# An antibody Fv against a TusA family sulfurtransferase

Target, a TusA family sulfurtransferase from Bacillota: MSKKIDCLGDFCPIPLLKAEQEYKKIKNGEKFTIITDLSCATSNIRSAFKDEKCIIEDEEEMPGIWKITIKKL

Starting Fv: VH: EVQLQQSGPELEKPGASVKISCKASGYTFTDYLMNWVKQSNGKSLEWIGNILIEEDLTSYNQKFKGRATLTVDKSSSTAYMQLKSLTSEDSAVYYCARMATSESAFDYWGQGTTLTVSS VL: DIQMTQSPASLSASVGETVTITCRASKNIDDVLAWYQQKQGKSPQLLVYNANILAEGVPSRFSGSGSGTQFSLKINSLQPEDFGSYYCQHLFLFPLTFGGGTKLEIK

Here is the predicted structure of the unmutated complex.
């Protein structure tokens, strides 16, 4: 089961800080999801993880709320 | 009134370690991040790292990774920055600086702590 | 790492003049940029965050502008207390980085 990390109301660079810390904790094949209302968070996270072996998926769950899922490979 | 009170000046020799404190008052310490900044020659500002205090989550500048350690004591509302394996390049003024999770800026700064590293 | 290039490095101006300091980011940082003032012998103080929002207590003669990679701090009608050093900083990605500073001196 993937962990959900609540980043509602968090500005840059706080969602990234939380994502990087969770990424260090998880094993290969595991994933977690960032919940955010910060519209730039997806591009921010993709930029930070571009050299990592991971899969990043994003979806707008409802207007103004994004789910960003990061799977460590 | 928000205040960040740092520990006094430090004089050290190369190879030593130092631990600088930053005591916070006038706000809820655990609701914020604490950042640490190095100022060299009264001009250059470099970010050392930060800690999200409630969750004890840290991030470090690669330049200081392995030498700098950021910690907090929540009961005394005090943040600490430890720097080990000192060289003369570490002679500088060091600041703590507060950051809210809802505001991308360092809104309050400590008074600075001068570190002198000499043989 | 995102590099912040600040210009000019130094600037001389008279009381009552208007000055503009610029800051360029090597990559897009949206509006995630702050400006600080540092007076001689003092710690930095926040002036502007999110590129154009004045911090509490900052006089309205200060204004910030820009987005993406190009940013400016404008100081209208300089006062004696405005002389000192100014720094921009991005907070978009780690590491958080500062511009090289602008020293504003009295002519």
């Amino acid at each position: 089961m993937s962990k959900k990390i609540d980043c509602l109301g968090d500005f840059c660079p706080i969602p990234l800080l939380k994502a990087e810390q969770e990424y260090k904790k998880i094993k290969n094949g595991e994933k977690f999801t960032i919940i955010t209302d910060l519209s730039c968070a997806t591009s921010n996270i993709r930029s930070a993880f571009k050299d990592e072996k991971c899969i990043i998926e994003d979806e707008e769950e409802m207007p103004g709320i994004w789910k960003i899922t990061i799977k460590k490979l | 009134e928000v205040q960040l009170q740092q520990s006094g000046p430090e004089l050290e020799k190369p190879g030593a370690s130092v631990k600088i404190s930053c005591k916070a008052s006038g706000y809820t310490f655990t609701d914020y991040l604490m950042n640490w900044v190095k100022q060299s020659n009264g001009k250059s500002l470099e970010w050392i790292g930060n800690i999200l205090i409630e969750e004890d989550l840290t991030s470090y500048n690669q330049k200081f990774k392995g030498r700098a350690t950021l910690t907090v004591d929540k009961s005394s509302s005090t943040a600490y920055m430890q720097l080990k394996s000192l060289t003369s390049e570490d002679s500088a003024v060091y600041y703590c600086a507060r950051m809210a999770t809802s505001e991308s800026a360092f809104d309050y700064w400590g008074q600075g702590t001068t570190l002198t590293v000499s043989s | 790492d995102i590099q912040m290039t600040q210009s000019p490095a130094s600037l001389s101006a008279s009381v009552g003049e208007t000055v503009t300091i610029t800051c360029r980011a090597s990559k897009n940082i949206d509006d995630v940029l702050a400006w600080y003032q540092q007076k001689q012998g003092k710690s930095p103080q926040l002036l502007v965050y999110n590129a154009n929002i004045l911090a509490e207590g900052v006089p309205s003669r200060f204004s910030g502008s820009g987005s993406g990679t190009q940013f400016s701090l404008k100081i209208n009608s300089l006062q004696p207390e405005d002389f000192g050093s100014y720094y921009c900083q991005h907070l978009f990605l780690f590491p958080l980085t500062f511009g090289g500073g602008t020293k504003l001196e009295i002519k």

The site comprised a loop from Gly9 to Pro13, a helix carrying Ile14, Leu16, Leu17, Lys18, Glu20 and Gln21, and a second helical stretch from Cys40 to Ala48, with Lys50 just beyond. Binder residues are prefixed H: (heavy chain) or L: (light chain), and target residues have no prefix. Numbering is sequential along each chain rather than by an antibody scheme.

Nothing was measured in the lab: every structure and outcome came from computational prediction. Each candidate was built on and compared with the reference, the best design up to that point.

## The surface around Leu17

Candidate 1 combined H:p.Thr58Leu in CDR-H2 with L:p.Asn50Gln in CDR-L2. The old residues grazed Leu17 and Phe11, respectively. Against the starting design, the variant was predicted to bind tighter, and it became the reference. Both new side chains still made only glancing contact, so the contacts did not explain the gain.

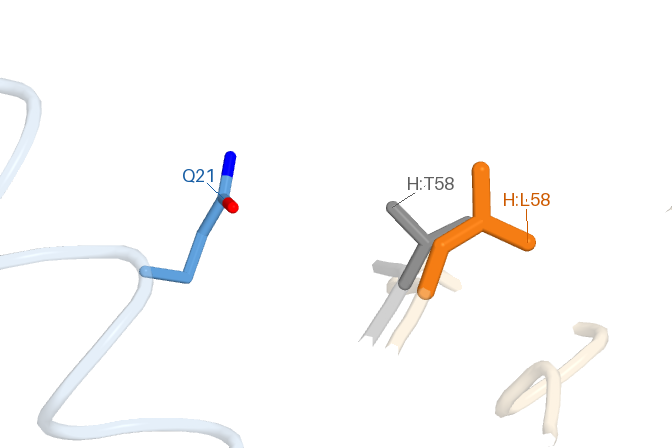
H:p.Thr58Leu near Gln21, with the old side chain gray, the new one orange and target residues blue, as in all close-ups. The close-ups each come from a single predicted structure, whose polar contacts are dashed; some don't hold up in repeat predictions, and the text doesn't count them.

Candidate 2 carried H:p.Leu33Thr and L:p.Phe94Asp. H:Leu33 in CDR-H1 had packed against Ile14, and L:Phe94 in CDR-L3 against Pro13, Leu16 and Leu17. Modeling suggested that the binder lost affinity, so the reference stayed. Threonine only brushed Ile14, and aspartate only Pro13. H:Met99 and L:Leu96 picked up packing nearby, apparently too little to offset placing small polar groups on a hydrophobic patch.

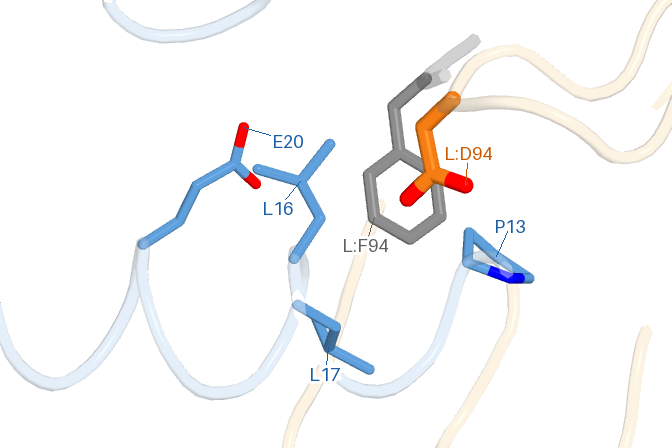
L:p.Phe94Asp with Pro13, Leu16, Leu17 and Glu20.

Candidate 3 made two CDR-H2 replacements, H:p.Leu52Glu and H:p.Ser59Asn. The leucine had rested on Leu17, which the serine lightly touched. Predicted binding was much weaker, and the pair was dropped. The model could not place the complex reliably. Burying a carboxylate against Leu17 would be costly, though the asparagine may also have contributed.

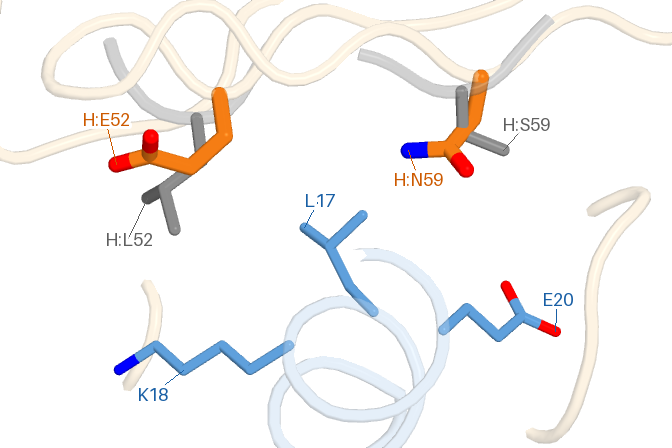
H:p.Leu52Glu and H:p.Ser59Asn with Leu17, Lys18 and Glu20.

Candidate 4 joined H:p.Ser102Val and H:p.Glu103Val in CDR-H3 to L:p.Phe94Ile. Both heavy-chain residues had skimmed Phe11, the serine also Gly9, while L:Phe94 covered its three-residue patch. This variant was expected to bind more weakly than the reference and was set aside. The valines added no packing, and isoleucine held only Leu17. L:Leu93 gained Leu16, but H:Leu52 lost Leu17. A branched aliphatic group probably could not span the same surface as the ring.

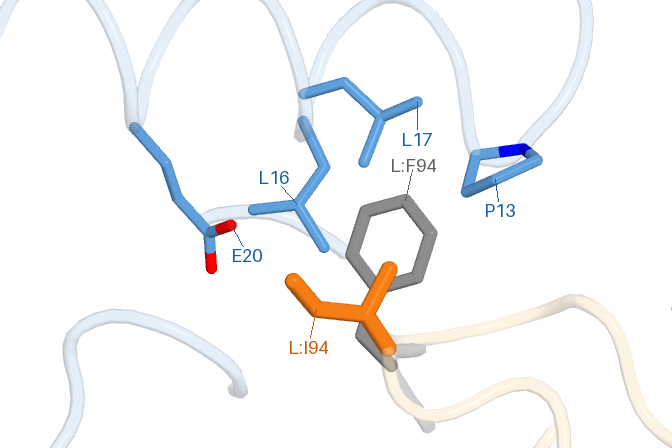
L:p.Phe94Ile with Pro13, Leu16, Leu17 and Glu20.

## The Phe11 loop and the surrounding CDRs

Candidate 5 contained H:p.Ser102Thr, H:p.Glu103Arg and L:p.Asp31Gly. The CDR-H3 pair lay loosely against the Gly9 and Phe11 loop, and L:Asp31 in CDR-L1 had no persistent target contact. In the model the binder gained affinity, making this the new reference. The contacts were essentially unchanged. Removing two acids and adding an arginine might have suited a loop bearing Asp10, but no new salt bridge appeared to support that idea.

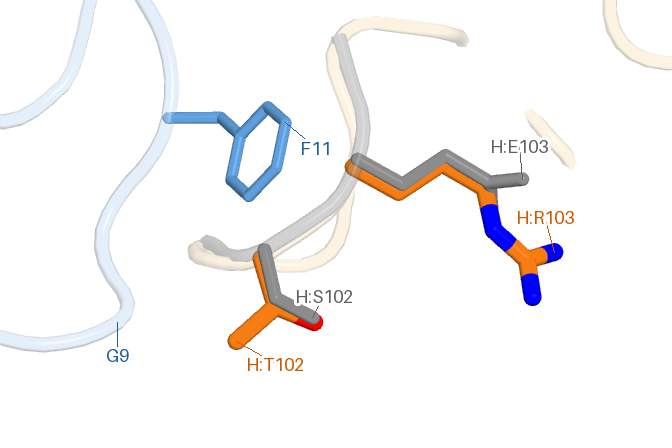
H:p.Ser102Thr and H:p.Glu103Arg with Gly9 and Phe11.

Candidate 6 paired H:p.Leu52Asn with L:p.Leu96Val. H:Leu52 had packed against Leu17, and L:Leu96 in CDR-L3 had just reached Pro13. Computed binding after these replacements was far weaker, and neither was kept. No dependable pose emerged. This was a second polar residue at H:52, suggesting that Leu17 needed a nonpolar partner, although neither test changed that position alone.

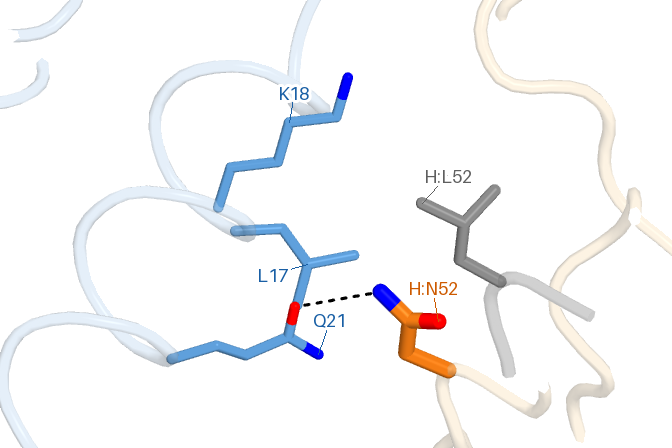
H:p.Leu52Asn with Leu17, Lys18 and Gln21.

Candidate 7 altered CDR-L3 with L:p.Leu91Pro and L:p.Phe94Tyr. L:Leu91 had grazed Cys12 and Pro13, while L:Phe94 lay across Pro13, Leu16 and Leu17. The variant was predicted to bind much more weakly than the reference and was discarded. Its position on the target was uncertain. Proline could have distorted the loop, or the tyrosine hydroxyl could have fitted poorly in nonpolar surroundings.

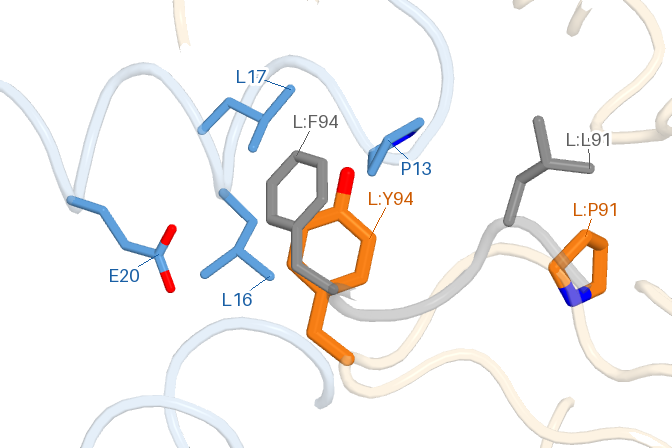
L:p.Phe94Tyr and L:p.Leu91Pro with Pro13, Leu16, Leu17 and Glu20.

Candidate 8 brought together H:p.Leu58Phe, H:p.Ser59Asn and L:p.Asp30Tyr. The heavy-chain residues had brushed Leu17, and L:Asp30 in CDR-L1 had brushed Cys40 and Ser43. Modeling indicated a large loss of affinity, leaving the reference unchanged. Tyrosine packed against Cys40 and Ser43 and hydrogen-bonded to the latter, H:Phe58 made no lasting contact, and H:Asn59 grazed Leu17 and Glu20. These contacts did not account for the loss, though H:Asn59 had now appeared in two much weaker predictions.

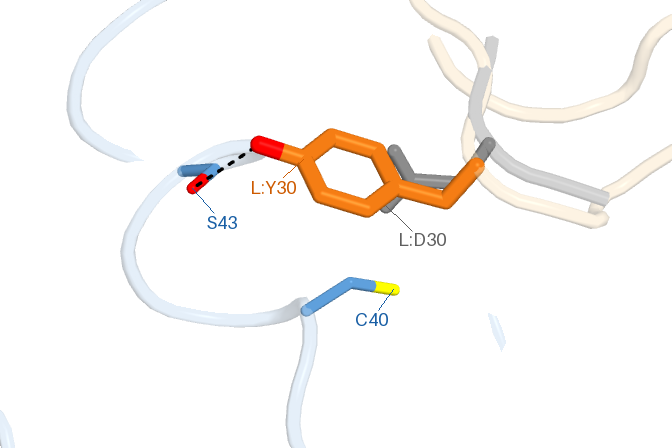
L:p.Asp30Tyr with Cys40 and Ser43.

Candidate 9 carried H:p.Met99Asn, H:p.Thr102Phe and L:p.Phe92Leu. In CDR-H3, methionine had lightly touched Pro13 and Ile14, and threonine Gly9 and Phe11. L:Phe92 had packed against Asn44 and hydrogen-bonded to it through the backbone. Predicted binding was far weaker, and the set was dropped. Without a trustworthy pose, crowding at H:102, added polarity at H:99 and loss of the L:92 ring all remained possible causes.

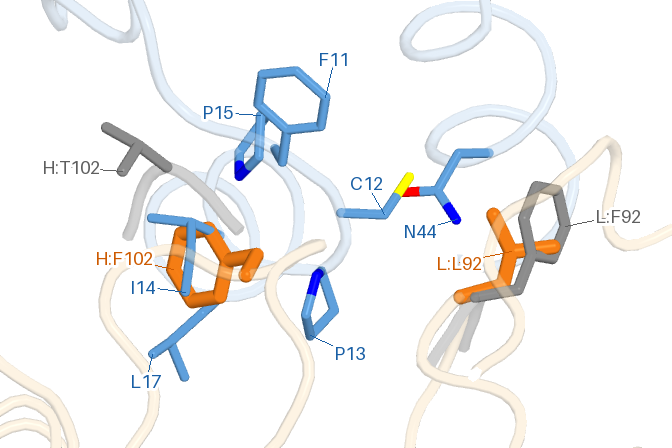
L:p.Phe92Leu and H:p.Thr102Phe laid onto the earlier design's pose, with Phe11 through Pro15, Leu17 and Asn44.

## The Gln21 edge and the Ile14 contact

Candidate 10 combined H:p.Leu57Ile in CDR-H2 with L:p.Ala55Gly in CDR-L2. The leucine had packed against Leu17, Lys18 and Gln21, whereas the alanine had no regular target contact. The variant was predicted to bind tighter and took over as the reference. Isoleucine kept all three partners, and glycine stayed off the target. Elsewhere, L:Asp30 gained a hydrogen bond to Ser43 and L:Leu93 lost its packing on Asn44. The Fv may have settled slightly differently, but neither replacement could be credited alone.

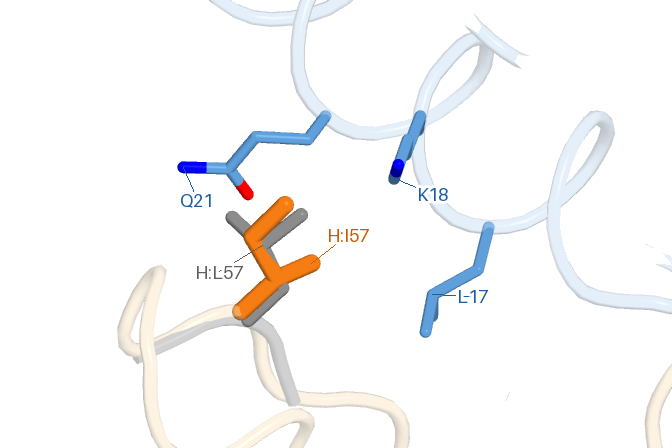
H:p.Leu57Ile with Leu17, Lys18 and Gln21.

Candidate 11 introduced H:p.Ala105Ser in CDR-H3 and L:p.Ile29Val in CDR-L1, where neither old residue consistently touched the target. Modeling suggested that the binder retained about the same affinity, and the reference stood. The new residues also stayed clear of the target, which probably explained why these modest changes mattered little.

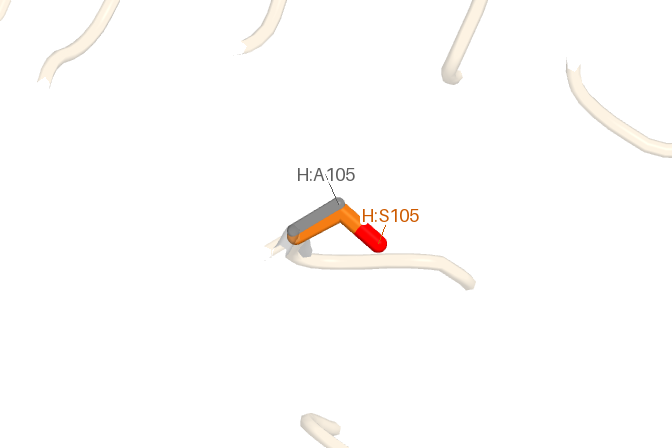
H:p.Ala105Ser, with no target residue close enough to draw.

Candidate 12 paired H:p.Ile57Asn with L:p.Leu93Met. H:Ile57 had covered Leu17, Lys18 and Gln21, and L:Leu93 in CDR-L3 had sat against Ser47 and Ala48. Computed binding was weaker, so the pair was not adopted. Methionine kept both partners, but asparagine lost Lys18, and the bond from L:Asp30 to Ser43 disappeared. An amide was plausibly a poorer match than isoleucine for the hydrocarbon stem of the lysine.

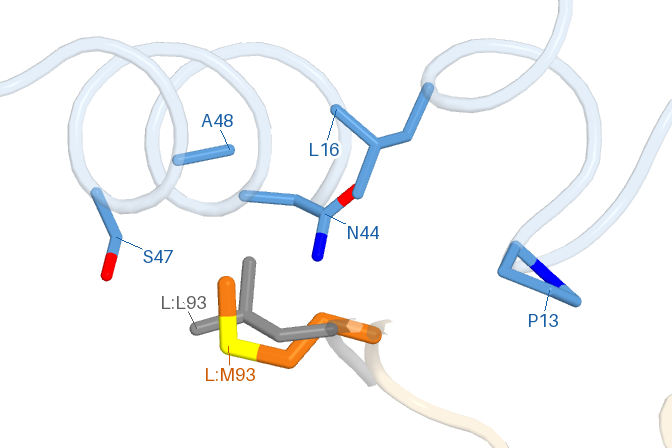
L:p.Leu93Met with Pro13, Leu16, Asn44, Ser47 and Ala48.

Candidate 13 made the replacements H:p.Leu33Phe and H:p.Ser104Asn. H:Leu33 had packed against Ile14, and H:Ser104 in CDR-H3 had hydrogen-bonded to the Cys12 backbone. The variant was expected to bind far more weakly than the reference and was left behind. The model found no convincing pose. Both new residues were larger, so either might have overfilled a close contact.

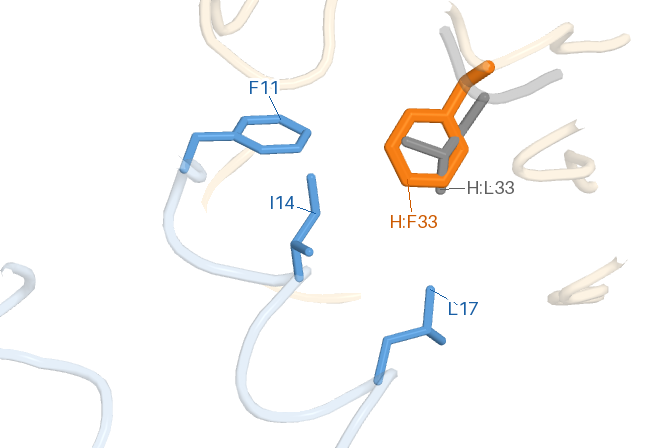
H:p.Leu33Phe with Phe11, Ile14 and Leu17.

## The Pro13 and Asn44 region

Candidate 14 contained L:p.Val32Ser, L:p.Phe94Leu and L:p.Leu96Phe. L:Val32 in CDR-L1 had packed against Cys12, L:Phe94 had spanned Pro13, Leu16 and Leu17, and L:Leu96 had grazed Pro13. The modeled affinity fell sharply, and the reference stayed. Serine merely brushed Cys12, L:Leu94 held only Leu17, and L:Phe96 packed against Pro13. H:Leu52 and H:Ile57 both lost their packing on Leu17. A ring at L:96 apparently could not make up for the thinner coverage elsewhere.

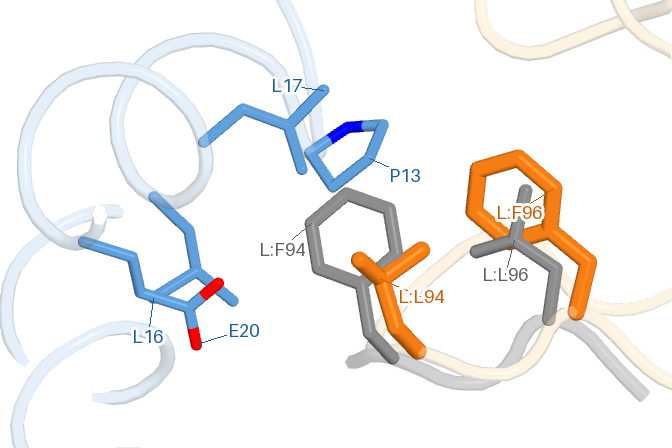
L:p.Phe94Leu and L:p.Leu96Phe with Pro13, Leu16, Leu17 and Glu20.

Candidate 15 combined H:p.Ile57Tyr, L:p.Phe92Tyr and L:p.Phe94Ser. The old residues had engaged, in order, Leu17, Lys18 and Gln21; Asn44; and Pro13, Leu16 and Leu17. Predicted binding was much weaker, and none was kept. Both tyrosines preserved the earlier contacts, and new hydrogen bonds joined L:Tyr92 to Ser43 and H:Thr101 to Asp10. However, L:Ser94 made no steady contact. The H:Glu55 salt bridge to Lys18, the L:Asp30 bond to Ser43 and the L:Leu93 packing on Ser47 were also lost. Uncovering the hydrophobic patch likely contributed to the decline.

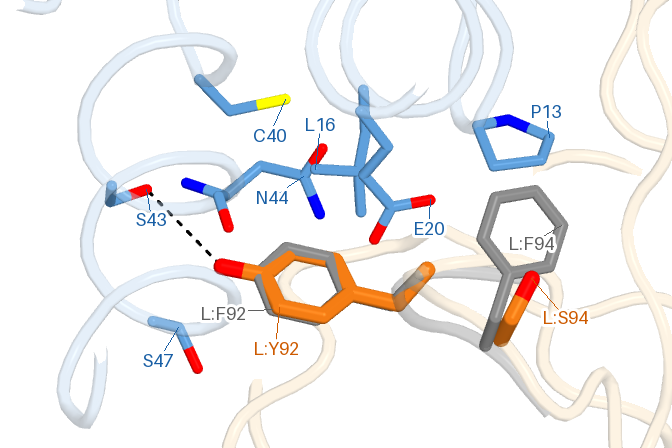
L:p.Phe92Tyr and L:p.Phe94Ser with Pro13, Leu16, Glu20, Cys40, Ser43, Asn44 and Ser47.

Candidate 16 carried H:p.Leu58Val and L:p.Phe92His. H:Leu58 had skimmed Leu17, and L:Phe92 had held Asn44 by packing and a backbone hydrogen bond. Against the reference, the variant was predicted to bind far more weakly and was discarded. Histidine kept both interactions, and L:Leu93 regained Asn44, while valine drifted out of contact and H:Ile57 lost Lys18. A shift in CDR-H2 was possible, but such small changes did little to explain so large a drop.

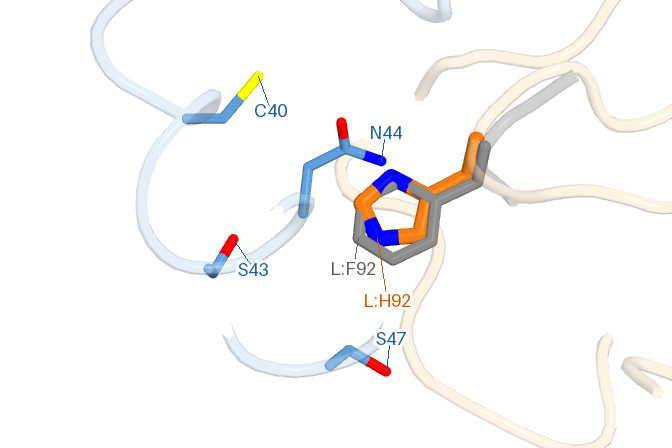
L:p.Phe92His with Cys40, Ser43, Asn44 and Ser47.

Candidate 17 joined H:p.Met99Gln and H:p.Thr102Ser to L:p.Gln50Asn. H:Met99 had grazed Pro13 and Ile14, H:Thr102 had grazed Gly9 and Phe11, and L:Gln50 by now packed against Phe11. Modeling suggested a steep loss of affinity, so the reference held. H:Gln99 lightly touched Cys12 and Pro13, and the other two kept their partners. A polar amide may have been unwelcome at H:99, as in candidate 9, but the other replacements also reversed parts of earlier gains.

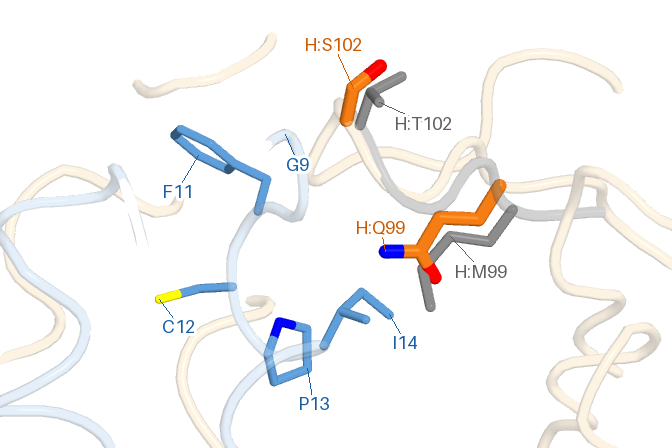
H:p.Met99Gln and H:p.Thr102Ser with Gly9, Phe11, Cys12, Pro13 and Ile14.

## The resulting Fv

Candidate 10 was the best design overall. It carried H:p.Leu57Ile, H:p.Thr58Leu, H:p.Ser102Thr, H:p.Glu103Arg, L:p.Asp31Gly, L:p.Asn50Gln and L:p.Ala55Gly. Its predicted binding was far stronger than that of the starting Fv, with moderate confidence in the modeled interface.

Final sequence: VH: EVQLQQSGPELEKPGASVKISCKASGYTFTDYLMNWVKQSNGKSLEWIGNILIEEDILSYNQKFKGRATLTVDKSSSTAYMQLKSLTSEDSAVYYCARMATTRSAFDYWGQGTTLTVSS VL: DIQMTQSPASLSASVGETVTITCRASKNIDGVLAWYQQKQGKSPQLLVYQANILGEGVPSRFSGSGSGTQFSLKINSLQPEDFGSYYCQHLFLFPLTFGGGTKLEIK

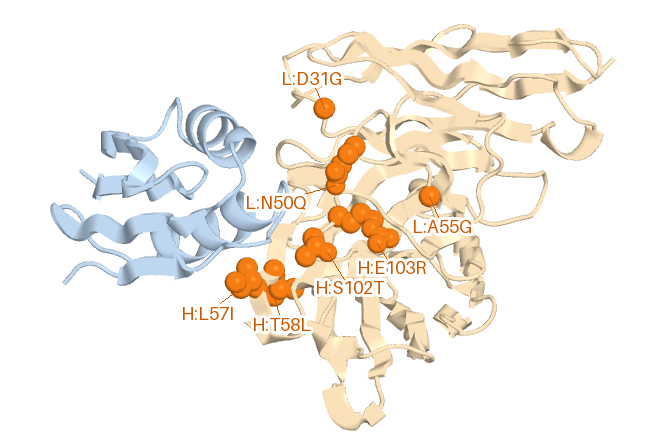
The final complex, with the target pale blue, the binder pale orange and side chains that differ from the start as orange spheres.

## What the predictions favored

Every candidate changed several residues, so preferences at single positions remained inferences. The predictions favored nonpolar cover over Pro13, Ile14, Leu16 and Leu17: phenylalanine at L:94, leucine at H:33 and H:52, and an aliphatic residue such as isoleucine at H:57. All five alternatives at L:94, even tyrosine, appeared in designs with weaker predicted binding.

Around that core, the favored design kept H:Glu55 paired with Lys18, H:Thr101 bonded backbone to backbone with Phe11, and a small hydroxyl residue, H:Ser104, bonded to the Cys12 backbone. L:Val32 and L:Gln50 packed against Cys12 and Phe11. On the second helix, L:Asp30 bonded to Ser43, L:Phe92 held Asn44, and L:Leu93 covered Ser47 and Ala48.

The predictions argued against polar residues at H:52 and H:99, resizing H:33, placing asparagine at H:59 and giving up the L:94 ring. Extra hydrogen bonds at the rim did not guarantee a gain. They favored leaving the core intact and making changes at its margins, although even some of those proved costly in the model.